A tryptophan, the second of an adjacent pair in a helical stretch, marks the site studied here on a DUF1033 family protein from Bacilli. Around it lie an exposed phenylalanine and several acidic side chains. The binder is a 120-residue nanobody. All structures and binding outcomes below are computational predictions, and none comes from an assay.

Target: MYEVIYMKADFEPWWMFEGWEEEVLSRQTFFDECHAMNFLEETLSNLRVKYKNESVKKNCFFAFWSENEKLSCEACSDDLQIYHGIILLFEGRPYSKWK

Starting nanobody: QVQLQESGGGSVQAGGSLRLSCVASGSTSGILLIDWYRQAPGKQRELVAGIAYRGITDYGDFVKGRFTISRDNAKNTVYLQMDSLKPEDTAVYYCAARKRIARFMTKRYWGHGTQVTVSS

Computed backbone of the complex, before any changes:
Amino acid sequence: MYEVIYMKADFEPWWMFEGWEEEVLSRQTFFDECHAMNFLEETLSNLRVKYKNESVKKNCFFAFWSENEKLSCEACSDDLQIYHGIILLFEGRPYSKWK
Amino acid sequence: QVQLQESGGGSVQAGGSLRLSCVASGSTSGILLIDWYRQAPGKQRELVAGIAYRGITDYGDFVKGRFTISRDNAKNTVYLQMDSLKPEDTAVYYCAARKRIARFMTKRYWGHGTQVTVSS
């Protein structure tokens, strides 16, 4: 089972900090890899139109952001950068294409 | 409050190695990540490497396999092994920690920094 996760957090999705699941905004599930990849590609294409900044890790974690989308944090030394994260999961774990 | 202390900086010739240490103390419960940043004169601070409490690691693109981050079993101590150093690696290296204080609020704590100088 494949999942395409959309989350919004003040950390990059590849860290998967404890409790990251609470930051998830939507989850789409697929039995078929091709349907999952098509949905992923469409999702990424839409985000690339909206956001100038993108980082990809391990071909299954994607972070998008705008430098002006930040949260004010009086208890912090800096404003908190907000990331729009996409995670591709297979069997509940980060997708890994062998090799 | 979290206090971070770096050590292990210094001068080395290009191609050499250094090992940085970061010790966290104080209210360390709830730390999610300890990472290293660096800042050269006139440049912005940039991520070098990070290690999450759950063991996930990440590296800046410029590292290209030259540095390794690790955590001691004694916990609250993180090491950065820096090999194949280049003059471009010359910077102040800062240890940082991210601690969850509320939903959507991951507070960053910073160390004082340690100078790394790589001569050609």
């Amino acid at each position: 089972m494949y999942e395409v996760i959309y989350m919004k957090a003040d950390f990059e999705p590849w860290w998967m900090f404890e409790g990251w699941e609470e930051e998830v905004l939507s989850r789409q599930t697929f039995f078929d890899e091709c349907h999952a990849m098509n949905f992923l590609e469409e999702t990424l294409s839409n985000l690339r139109v909206k956001y100038k900044n993108e980082s990809v890790k391990k071909n299954c974690f994607f972070a998008f952001w705008s430098e002006n989308e930040k949260l004010s944090c009086e208890a912090c030394s800096d404003d908190l950068q907000i990331y729009h994260g996409i995670i591709l999961l297979f069997e509940g774990r980060p997708y890994s294409k062998w090799k | 409050q979290v206090q971070l202390q770096e050590s292990g900086g210094g001068s080395v010739q290009a191609g050499g190695s250094l090992r940085l240490s970061c010790v966290a103390s104080g209210s360390t419960s709830g730390i999610l990540l300890i990472d290293w940043y660096r800042q050269a004169p006139g440049k912005q601070r940039e991520l070098v490497a990070g290690i999450a409490y759950r063991g996930i690691t990440d590296y800046g693109d410029f590292v290209k396999g030259r540095f390794t981050i690790s955590r001691d079993n004694a916990k609250n101590t993180v090491y950065l092994q820096m090999d194949s150093l280049k003059p471009e690696d010359t910077a102040v290296y800062y240890c940082a920690a991210r601690k969850r204080i509320a939903r959507f609020m991951t507070k960053r704590y910073w160390g004082h920094g340690t100078q790394v100088t790589v001569s050609s």

Numbering runs sequentially along each chain, not by an antibody scheme. Mutations are always in the nanobody, and target residues are identified as such. Each design is made from, and compared with, the best so far, called the reference, which is initially the starting nanobody.

## Design 1

The mutations p.Arg98Trp and p.Arg103Ile, both in CDR3, are predicted to be very harmful. In the reference, Arg98 forms a salt bridge with target Glu12, and Arg103 hydrogen-bonds to the backbone of target Glu22. Both positive charges go, and the variant cannot be placed reliably on the target.

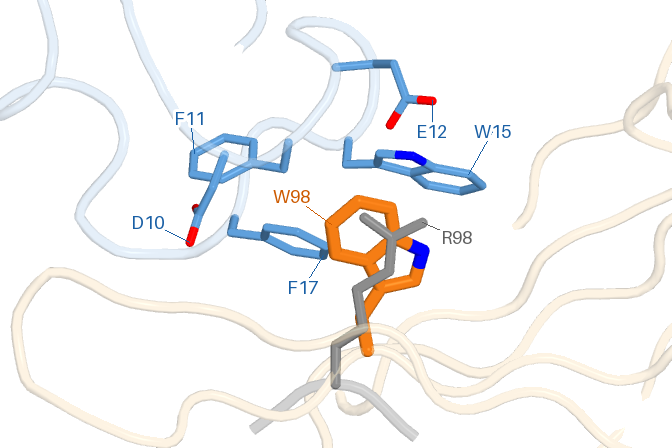
The p.Arg98Trp site near target Asp10, Glu12 and Phe17, with the old side chain gray, the new one orange and target residues blue. The close-ups each come from a single predicted structure, whose polar contacts are dashed; only those that persist from model to model count as bonds in the text.

## Design 2

With p.Tyr59Lys in CDR2 and p.Arg100Ser in CDR3, the modelled interface deteriorates sharply. Tyr59 hydrogen-bonds through its backbone to target Lys57, so a lysine here might introduce repulsion. Arg100 only grazes target Phe11, Phe17 and Glu18. No dependable complex emerges to test that explanation.

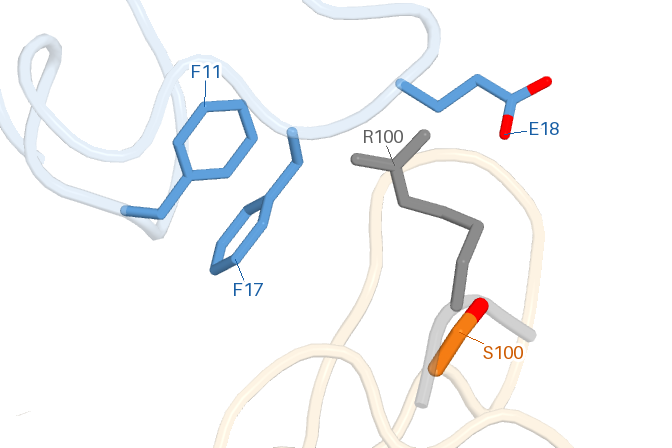
The p.Arg100Ser site with target Phe11, Phe17 and Glu18.

## Design 3

Combining p.Ile51Val and p.Asp58Phe in CDR2 is expected to reduce affinity greatly. Ile51 just brushes target Trp15, but Asp58 rests against target Trp14 and Trp15, hydrogen-bonds to Trp14 and pairs with target Lys57. Phenylalanine can supply neither polar interaction, which may be why the binding mode becomes uncertain.

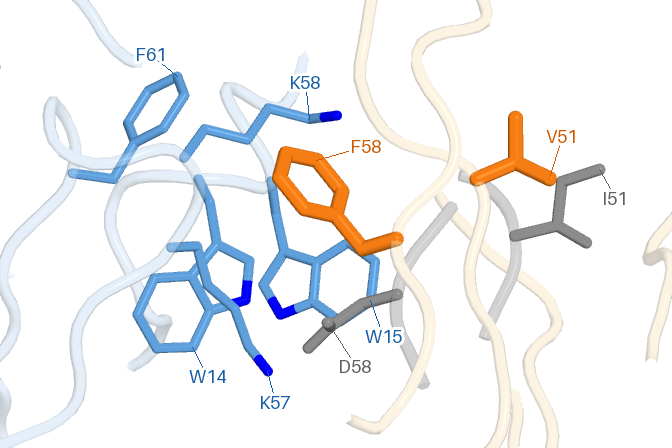
The p.Asp58Phe and p.Ile51Val sites with target Trp14, Trp15 and Lys57.

## Design 4

A nanobody carrying p.Arg98Ala and p.Thr106Ile in CDR3 is predicted to bind more weakly. Thr106 hydrogen-bonds to target Asp10 through both backbone and side chain. Isoleucine has a similar branched shape but no hydroxyl, and alanine cannot keep the salt bridge to target Glu12. The variant has no trustworthy placement.

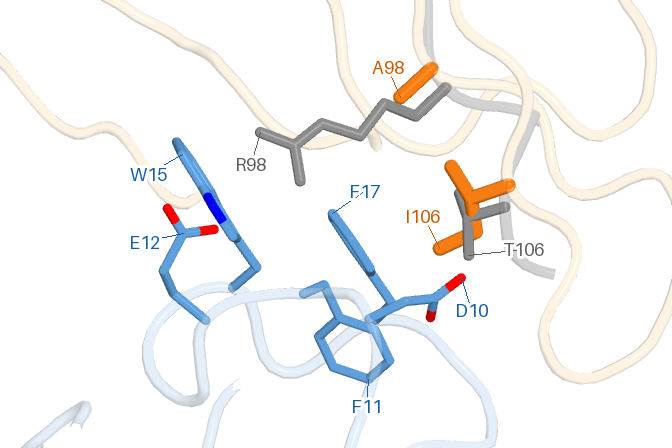
The p.Thr106Ile and p.Arg98Ala sites with target Asp10, Phe11 and Glu12.

## Design 5

The pair p.Gly50Val and p.Arg98Met is predicted to be strongly harmful. Gly50 in CDR2 lies at the edge of target Trp15, where valine might be crowded. Methionine keeps much of arginine's length but offers target Glu12 no charge. The complex is too uncertain to separate these possibilities.

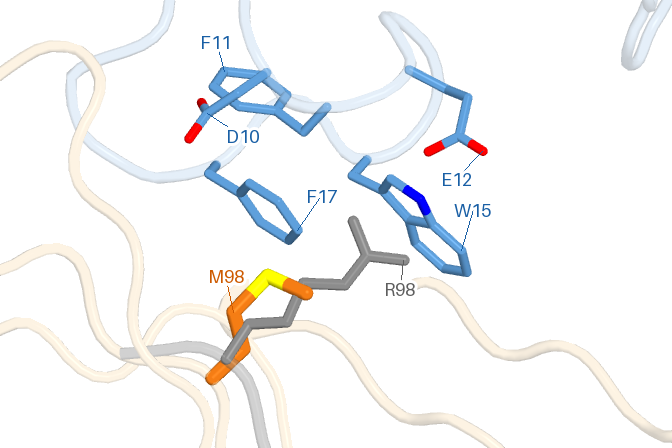
The p.Arg98Met site with target Asp10, Glu12 and Phe17.

## Design 6

After p.Asp58Thr and p.Lys107Gln, predicted binding is much weaker, with no settled orientation. Lys107 in CDR3 lies against target Ala75 and Cys76 and hydrogen-bonds to the Ala75 backbone. Both replacements are polar but neutral, so polarity alone may not suffice, particularly opposite target Lys57.

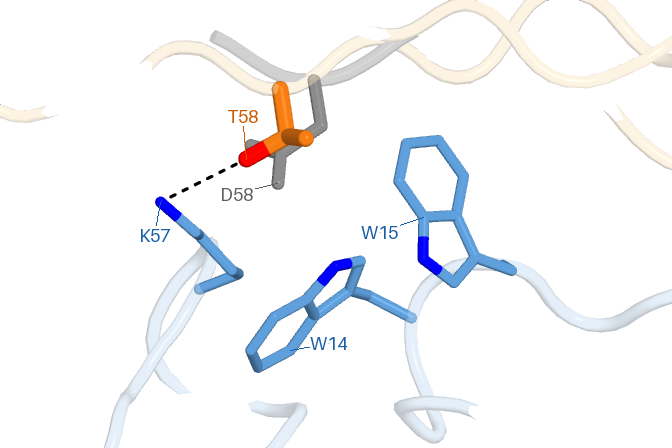
The p.Asp58Thr site with target Trp14, Trp15 and Lys57.

## Design 7

Introducing p.Arg100Ile and p.Lys107Ile is expected to reduce affinity. Isoleucine's side chain cannot donate lysine's hydrogen bond to target Ala75, and two positive charges leave a loop that faces an acidic surface. Either loss could underlie the unreliable docking.

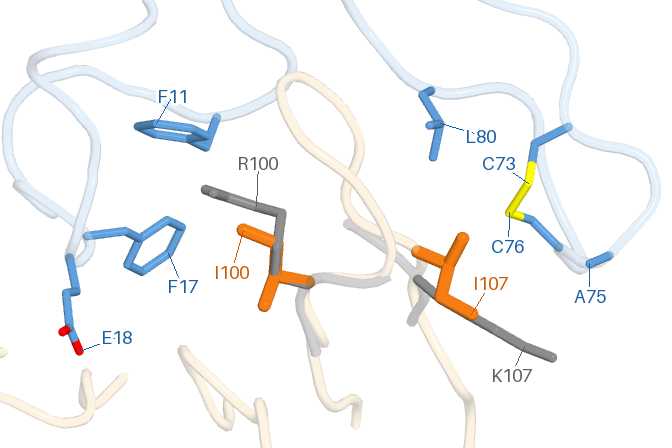
The p.Lys107Ile and p.Arg100Ile sites with target Phe17, Glu18, Ala75 and Cys76.

## Design 8

The modelled interface deteriorates severely with p.Thr57Gly and p.Tyr59Lys. Thr57 has only marginal contact with target Trp15, but glycine may loosen CDR2. Lysine at 59 again accompanies an unresolved complex, although it could in principle keep the backbone bond to target Lys57.

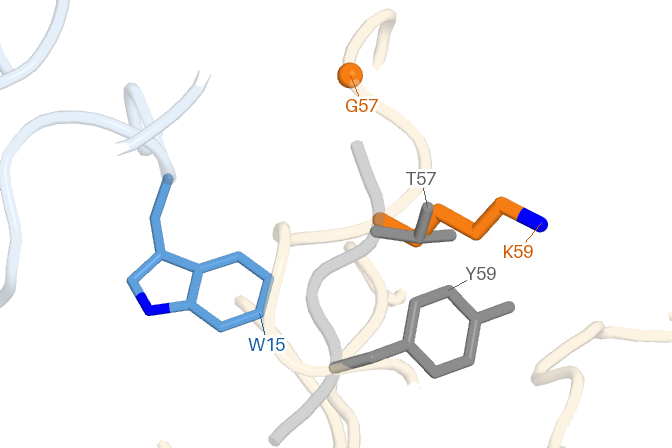
The p.Tyr59Lys and p.Thr57Gly sites near target Trp15, with the variant laid onto the reference's pose.

## Design 9

Together, p.Arg100Leu and p.Arg103Asn are predicted to be very harmful. Asparagine may be too short to reach the backbone of target Glu22, and neither replacement complements the charge of target Glu18, Glu22 or Glu23. The new contacts cannot be determined.

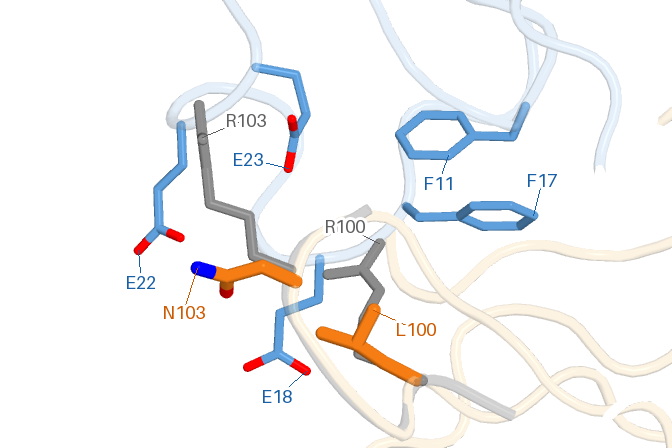
The p.Arg100Leu and p.Arg103Asn sites with target Glu18, Glu22 and Glu23.

## Design 10

The variant with p.Leu33Val and p.Arg100Leu is predicted to bind far more weakly and has no convincing fit. Leu33 in CDR1 sits against target Trp15 and Phe17, and valine has less reach. However, every design lacking Arg100 so far has lost ground, suggesting that it matters more than its light contacts imply.

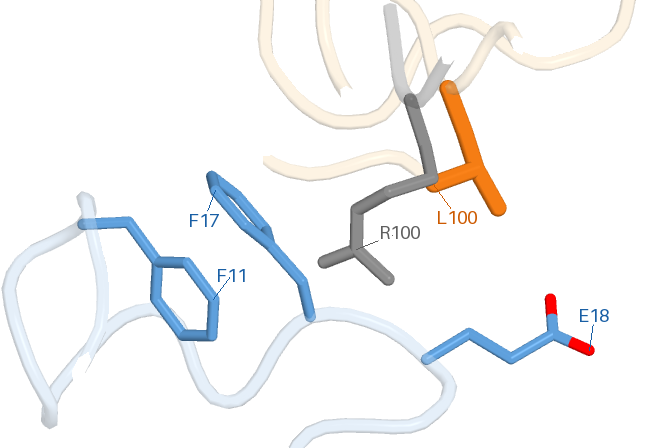
The p.Arg100Leu site near target Phe11, Phe17 and Glu18, with the variant laid onto the reference's pose.

## Design 11

In CDR2, p.Arg54Thr with p.Ile56Ser is expected to reduce affinity. Arg54 leans on target Glu18, while Ile56 covers target Trp15 and Met16. Smaller polar side chains would probably bury less of this surface, and the binding geometry becomes unclear.

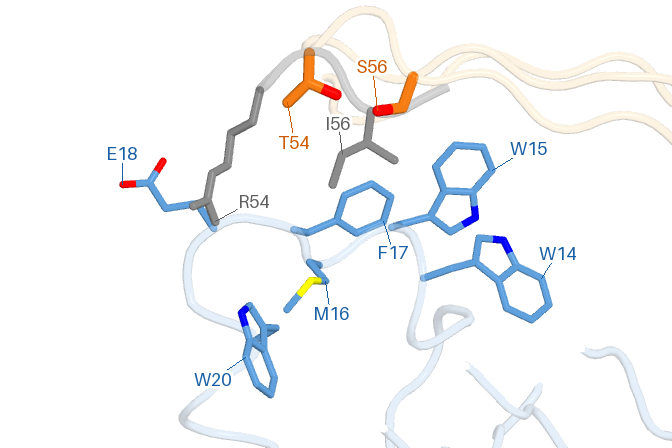
The p.Ile56Ser and p.Arg54Thr sites with target Trp15, Met16 and Glu18.

## Design 12

With p.Ile56Arg and p.Arg98Leu, the modelled interface deteriorates greatly and loses its defined arrangement. A charge now occupies the position that met nonpolar target Trp15 and Met16, while a hydrocarbon replaces the partner of target Glu12. Both changes plausibly mismatch their surroundings.

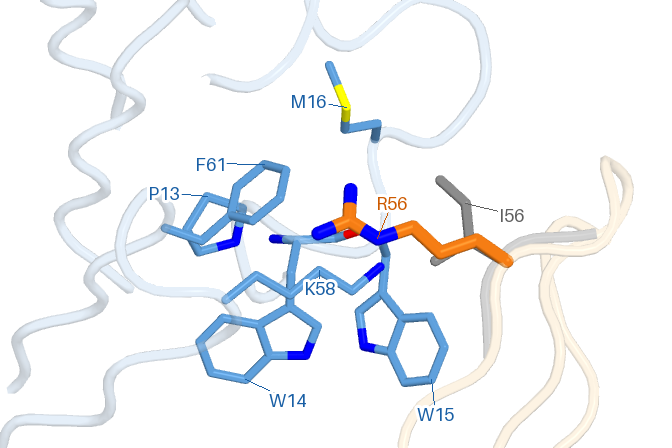
The p.Ile56Arg site near target Trp14, Trp15 and Met16, with the variant laid onto the reference's pose.

## Design 13

The mutations p.Gly30Ser and p.Phe104Met are predicted to be helpful, and this design becomes the reference. Position 30 in CDR1 makes no lasting target contact with either residue. In CDR3, Phe104 only skims target Asp10, Glu23, Leu71 and Leu80, whereas Met104 settles against target Lys8, Ala9 and Glu23. A flexible chain may fit here better than a rigid ring, although serine could contribute indirectly.

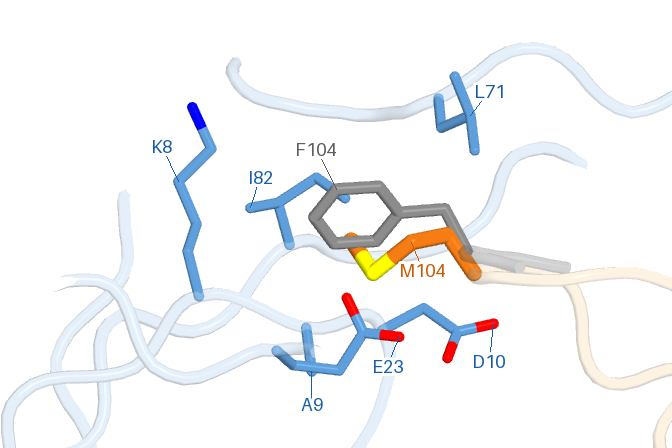
The p.Phe104Met site with target Lys8, Ala9, Glu23 and Ile82.

## Design 14

Adding p.Leu33Ile and p.Arg103Ile is expected to enhance affinity, and both are carried forward. Ile33 keeps the contacts with target Trp15 and Phe17. Ile103 rests against target Glu22, giving up arginine's bond to that residue's backbone and the salt bridge to target Glu23 seen in the reference.

Elsewhere, Arg100 takes up a salt bridge with target Glu23, Arg98 gains one with target Asp10, and Ala52 meets target Phe17, while Met104 loses its packing on Glu23. The remaining arginines may thus compensate. Design 1 also contained p.Arg103Ile, so its result may reflect the loss of Arg98 or the different background.

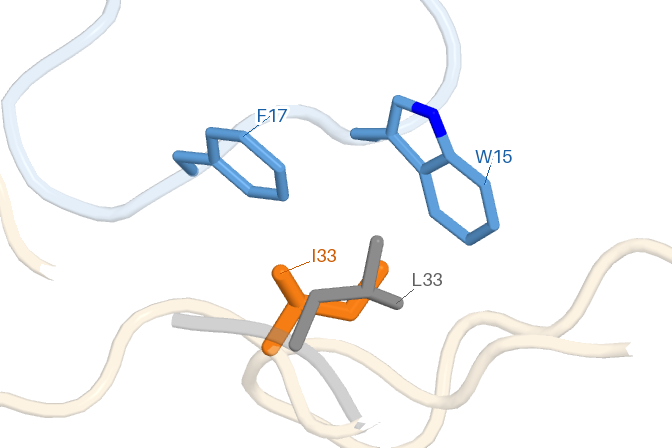
The p.Leu33Ile site with target Trp15 and Phe17.

## Design 15

The combination of p.Ile56Asp and p.Thr106Leu is predicted to be highly harmful. Aspartate puts a charge where isoleucine met target Trp15 and Met16, and leucine removes the hydroxyl that bonded to target Asp10. These are likely liabilities, though no reliable complex is available to inspect.

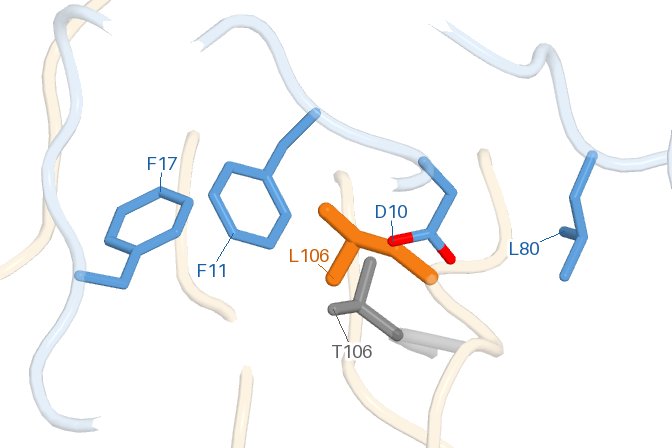
The p.Thr106Leu site with target Asp10, Phe11 and Leu80.

## Design 16

A variant bearing p.Arg100Ile and p.Lys107Arg is predicted to bind much more weakly, with no assured placement. Arg100 now bonds to the backbone of target Glu18, touches target Gly19 and pairs with target Glu23. Isoleucine cannot reproduce the polar interactions. Arginine at 107 keeps the charge beside target Ala75 and Cys76 but is bulkier.

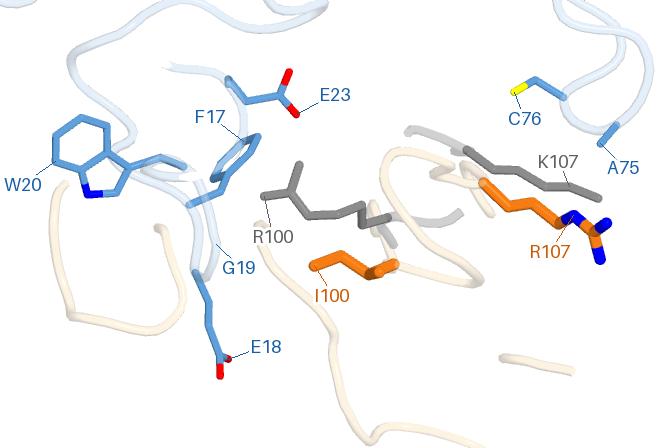
The p.Arg100Ile and p.Lys107Arg sites near target Glu18, Glu23, Ala75 and Cys76, with the variant laid onto the reference's pose.

## Design 17

With p.Ile33Asn and p.Asp35Glu in CDR1, the modelled interface improves, giving a new reference. Asn33 stays against target Phe17 but leaves target Trp15, and position 35 has no persistent target contact before or after. Arg98 gains packing on target Phe17, and Met104 on target Ile82. Meanwhile, Ala52, Ile56 and Ile101 lose contact with target Phe17, Met16 and Cys76, respectively. These exchanges do not clearly explain the gain.

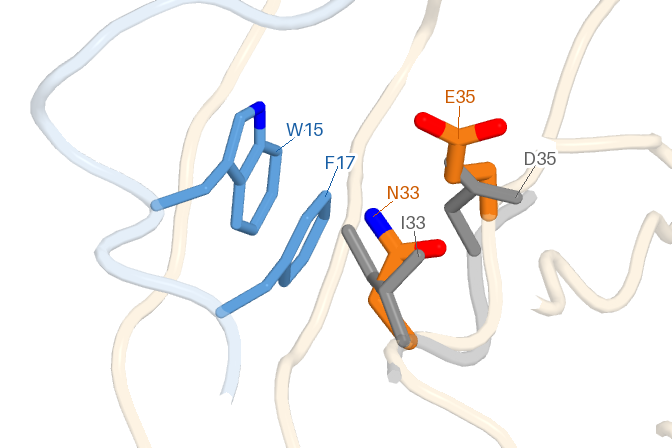
The p.Ile33Asn and p.Asp35Glu sites with target Trp15 and Phe17.

## Design 18

The conservative pair p.Leu32Val and p.Lys107Arg is expected to reduce affinity. Val32 in CDR1 still touches target Phe17. Arg107 keeps the bond to the backbone of target Ala75 and the contact with target Cys76, adding packing on Ala75. Asn33, Ala52 and Arg100 also gain contacts, with target Trp15, Phe17 and the Gly19 backbone, respectively. The contacts therefore do not account for the decline.

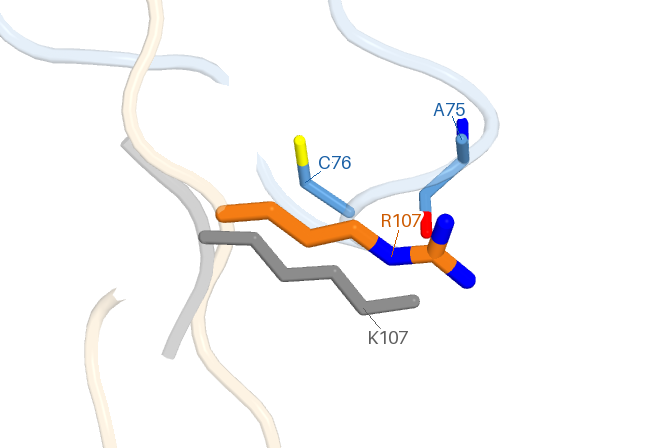
The p.Lys107Arg site with target Ala75 and Cys76.

## Design 19

Pairing p.Ile56Leu with p.Arg98Ile is predicted to be very harmful and leaves the complex poorly defined. Leucine preserves the nonpolar character beside target Trp15, though with a different shape. Arg98 lies on target Phe17 and hydrogen-bonds to the backbone of target Asp10, a dual role that isoleucine cannot fill. Its loss is a plausible cause, as in the other replacements at 98.

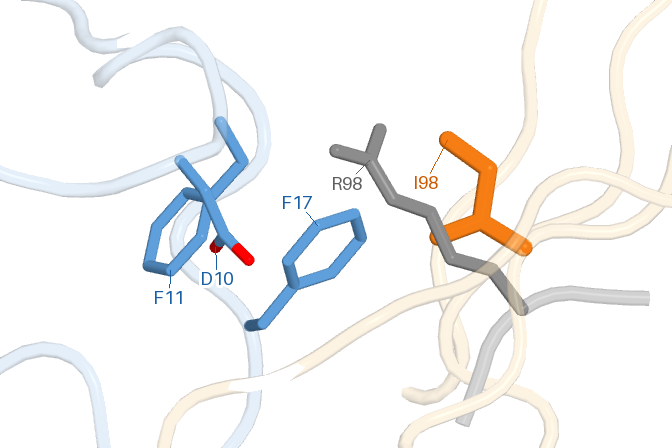
The p.Arg98Ile site with target Asp10, Phe11 and Phe17.

## The resulting design

Design 17 is the best overall, with a confidently modelled interface and much tighter predicted binding than the starting nanobody. Relative to the start, it carries p.Gly30Ser, p.Leu33Asn, p.Asp35Glu, p.Arg103Ile and p.Phe104Met.

Final nanobody: QVQLQESGGGSVQAGGSLRLSCVASGSTSSILNIEWYRQAPGKQRELVAGIAYRGITDYGDFVKGRFTISRDNAKNTVYLQMDSLKPEDTAVYYCAARKRIAIMMTKRYWGHGTQVTVSS

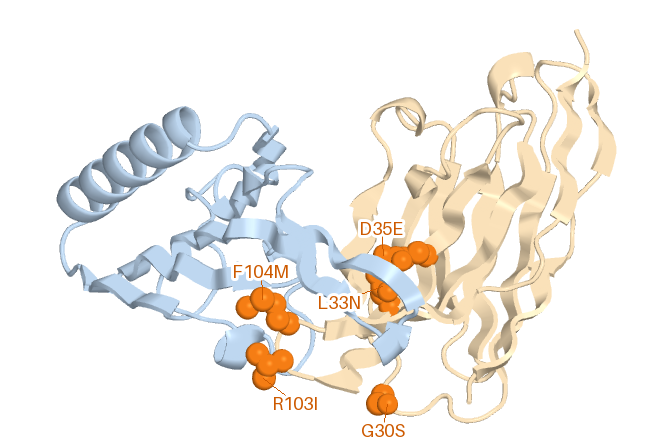
The whole final complex, with the target pale blue, the nanobody pale orange and side chains that differ from the start as orange spheres.

## What the predictions favor

Mutations were always made in pairs, so preferences at single positions are inferences. At the aromatic patch, the predictions favor close packing, with Ala52 and Ile56 on target Trp15, and Leu32 and Asn33 on target Phe17. Position 33 need not be hydrophobic. Beside them, an aspartate at 58 suits both target Trp14 and Lys57.

In CDR3, the predictions favor arginine at 98, reaching target Asp10 and Phe17, and at 100, reaching target Glu18 and Glu23. They also favor threonine's hydroxyl at 106 for target Asp10, and lysine at 107 for target Ala75 and Cys76. Nonpolar side chains suit the stretch between: Ile103 on target Glu22, the flexible Met104 on target Lys8, Ala9 and Ile82, and the unvaried Met105 on target Leu71, Cys73 and Leu80.

The predictions argue against removing the charges at 58, 98, 100 or 107, replacing Thr106 with a hydrocarbon, or putting polar or charged residues at 56 or lysine at 59. Even conservative substitutions that add contacts can accompany weaker predicted binding.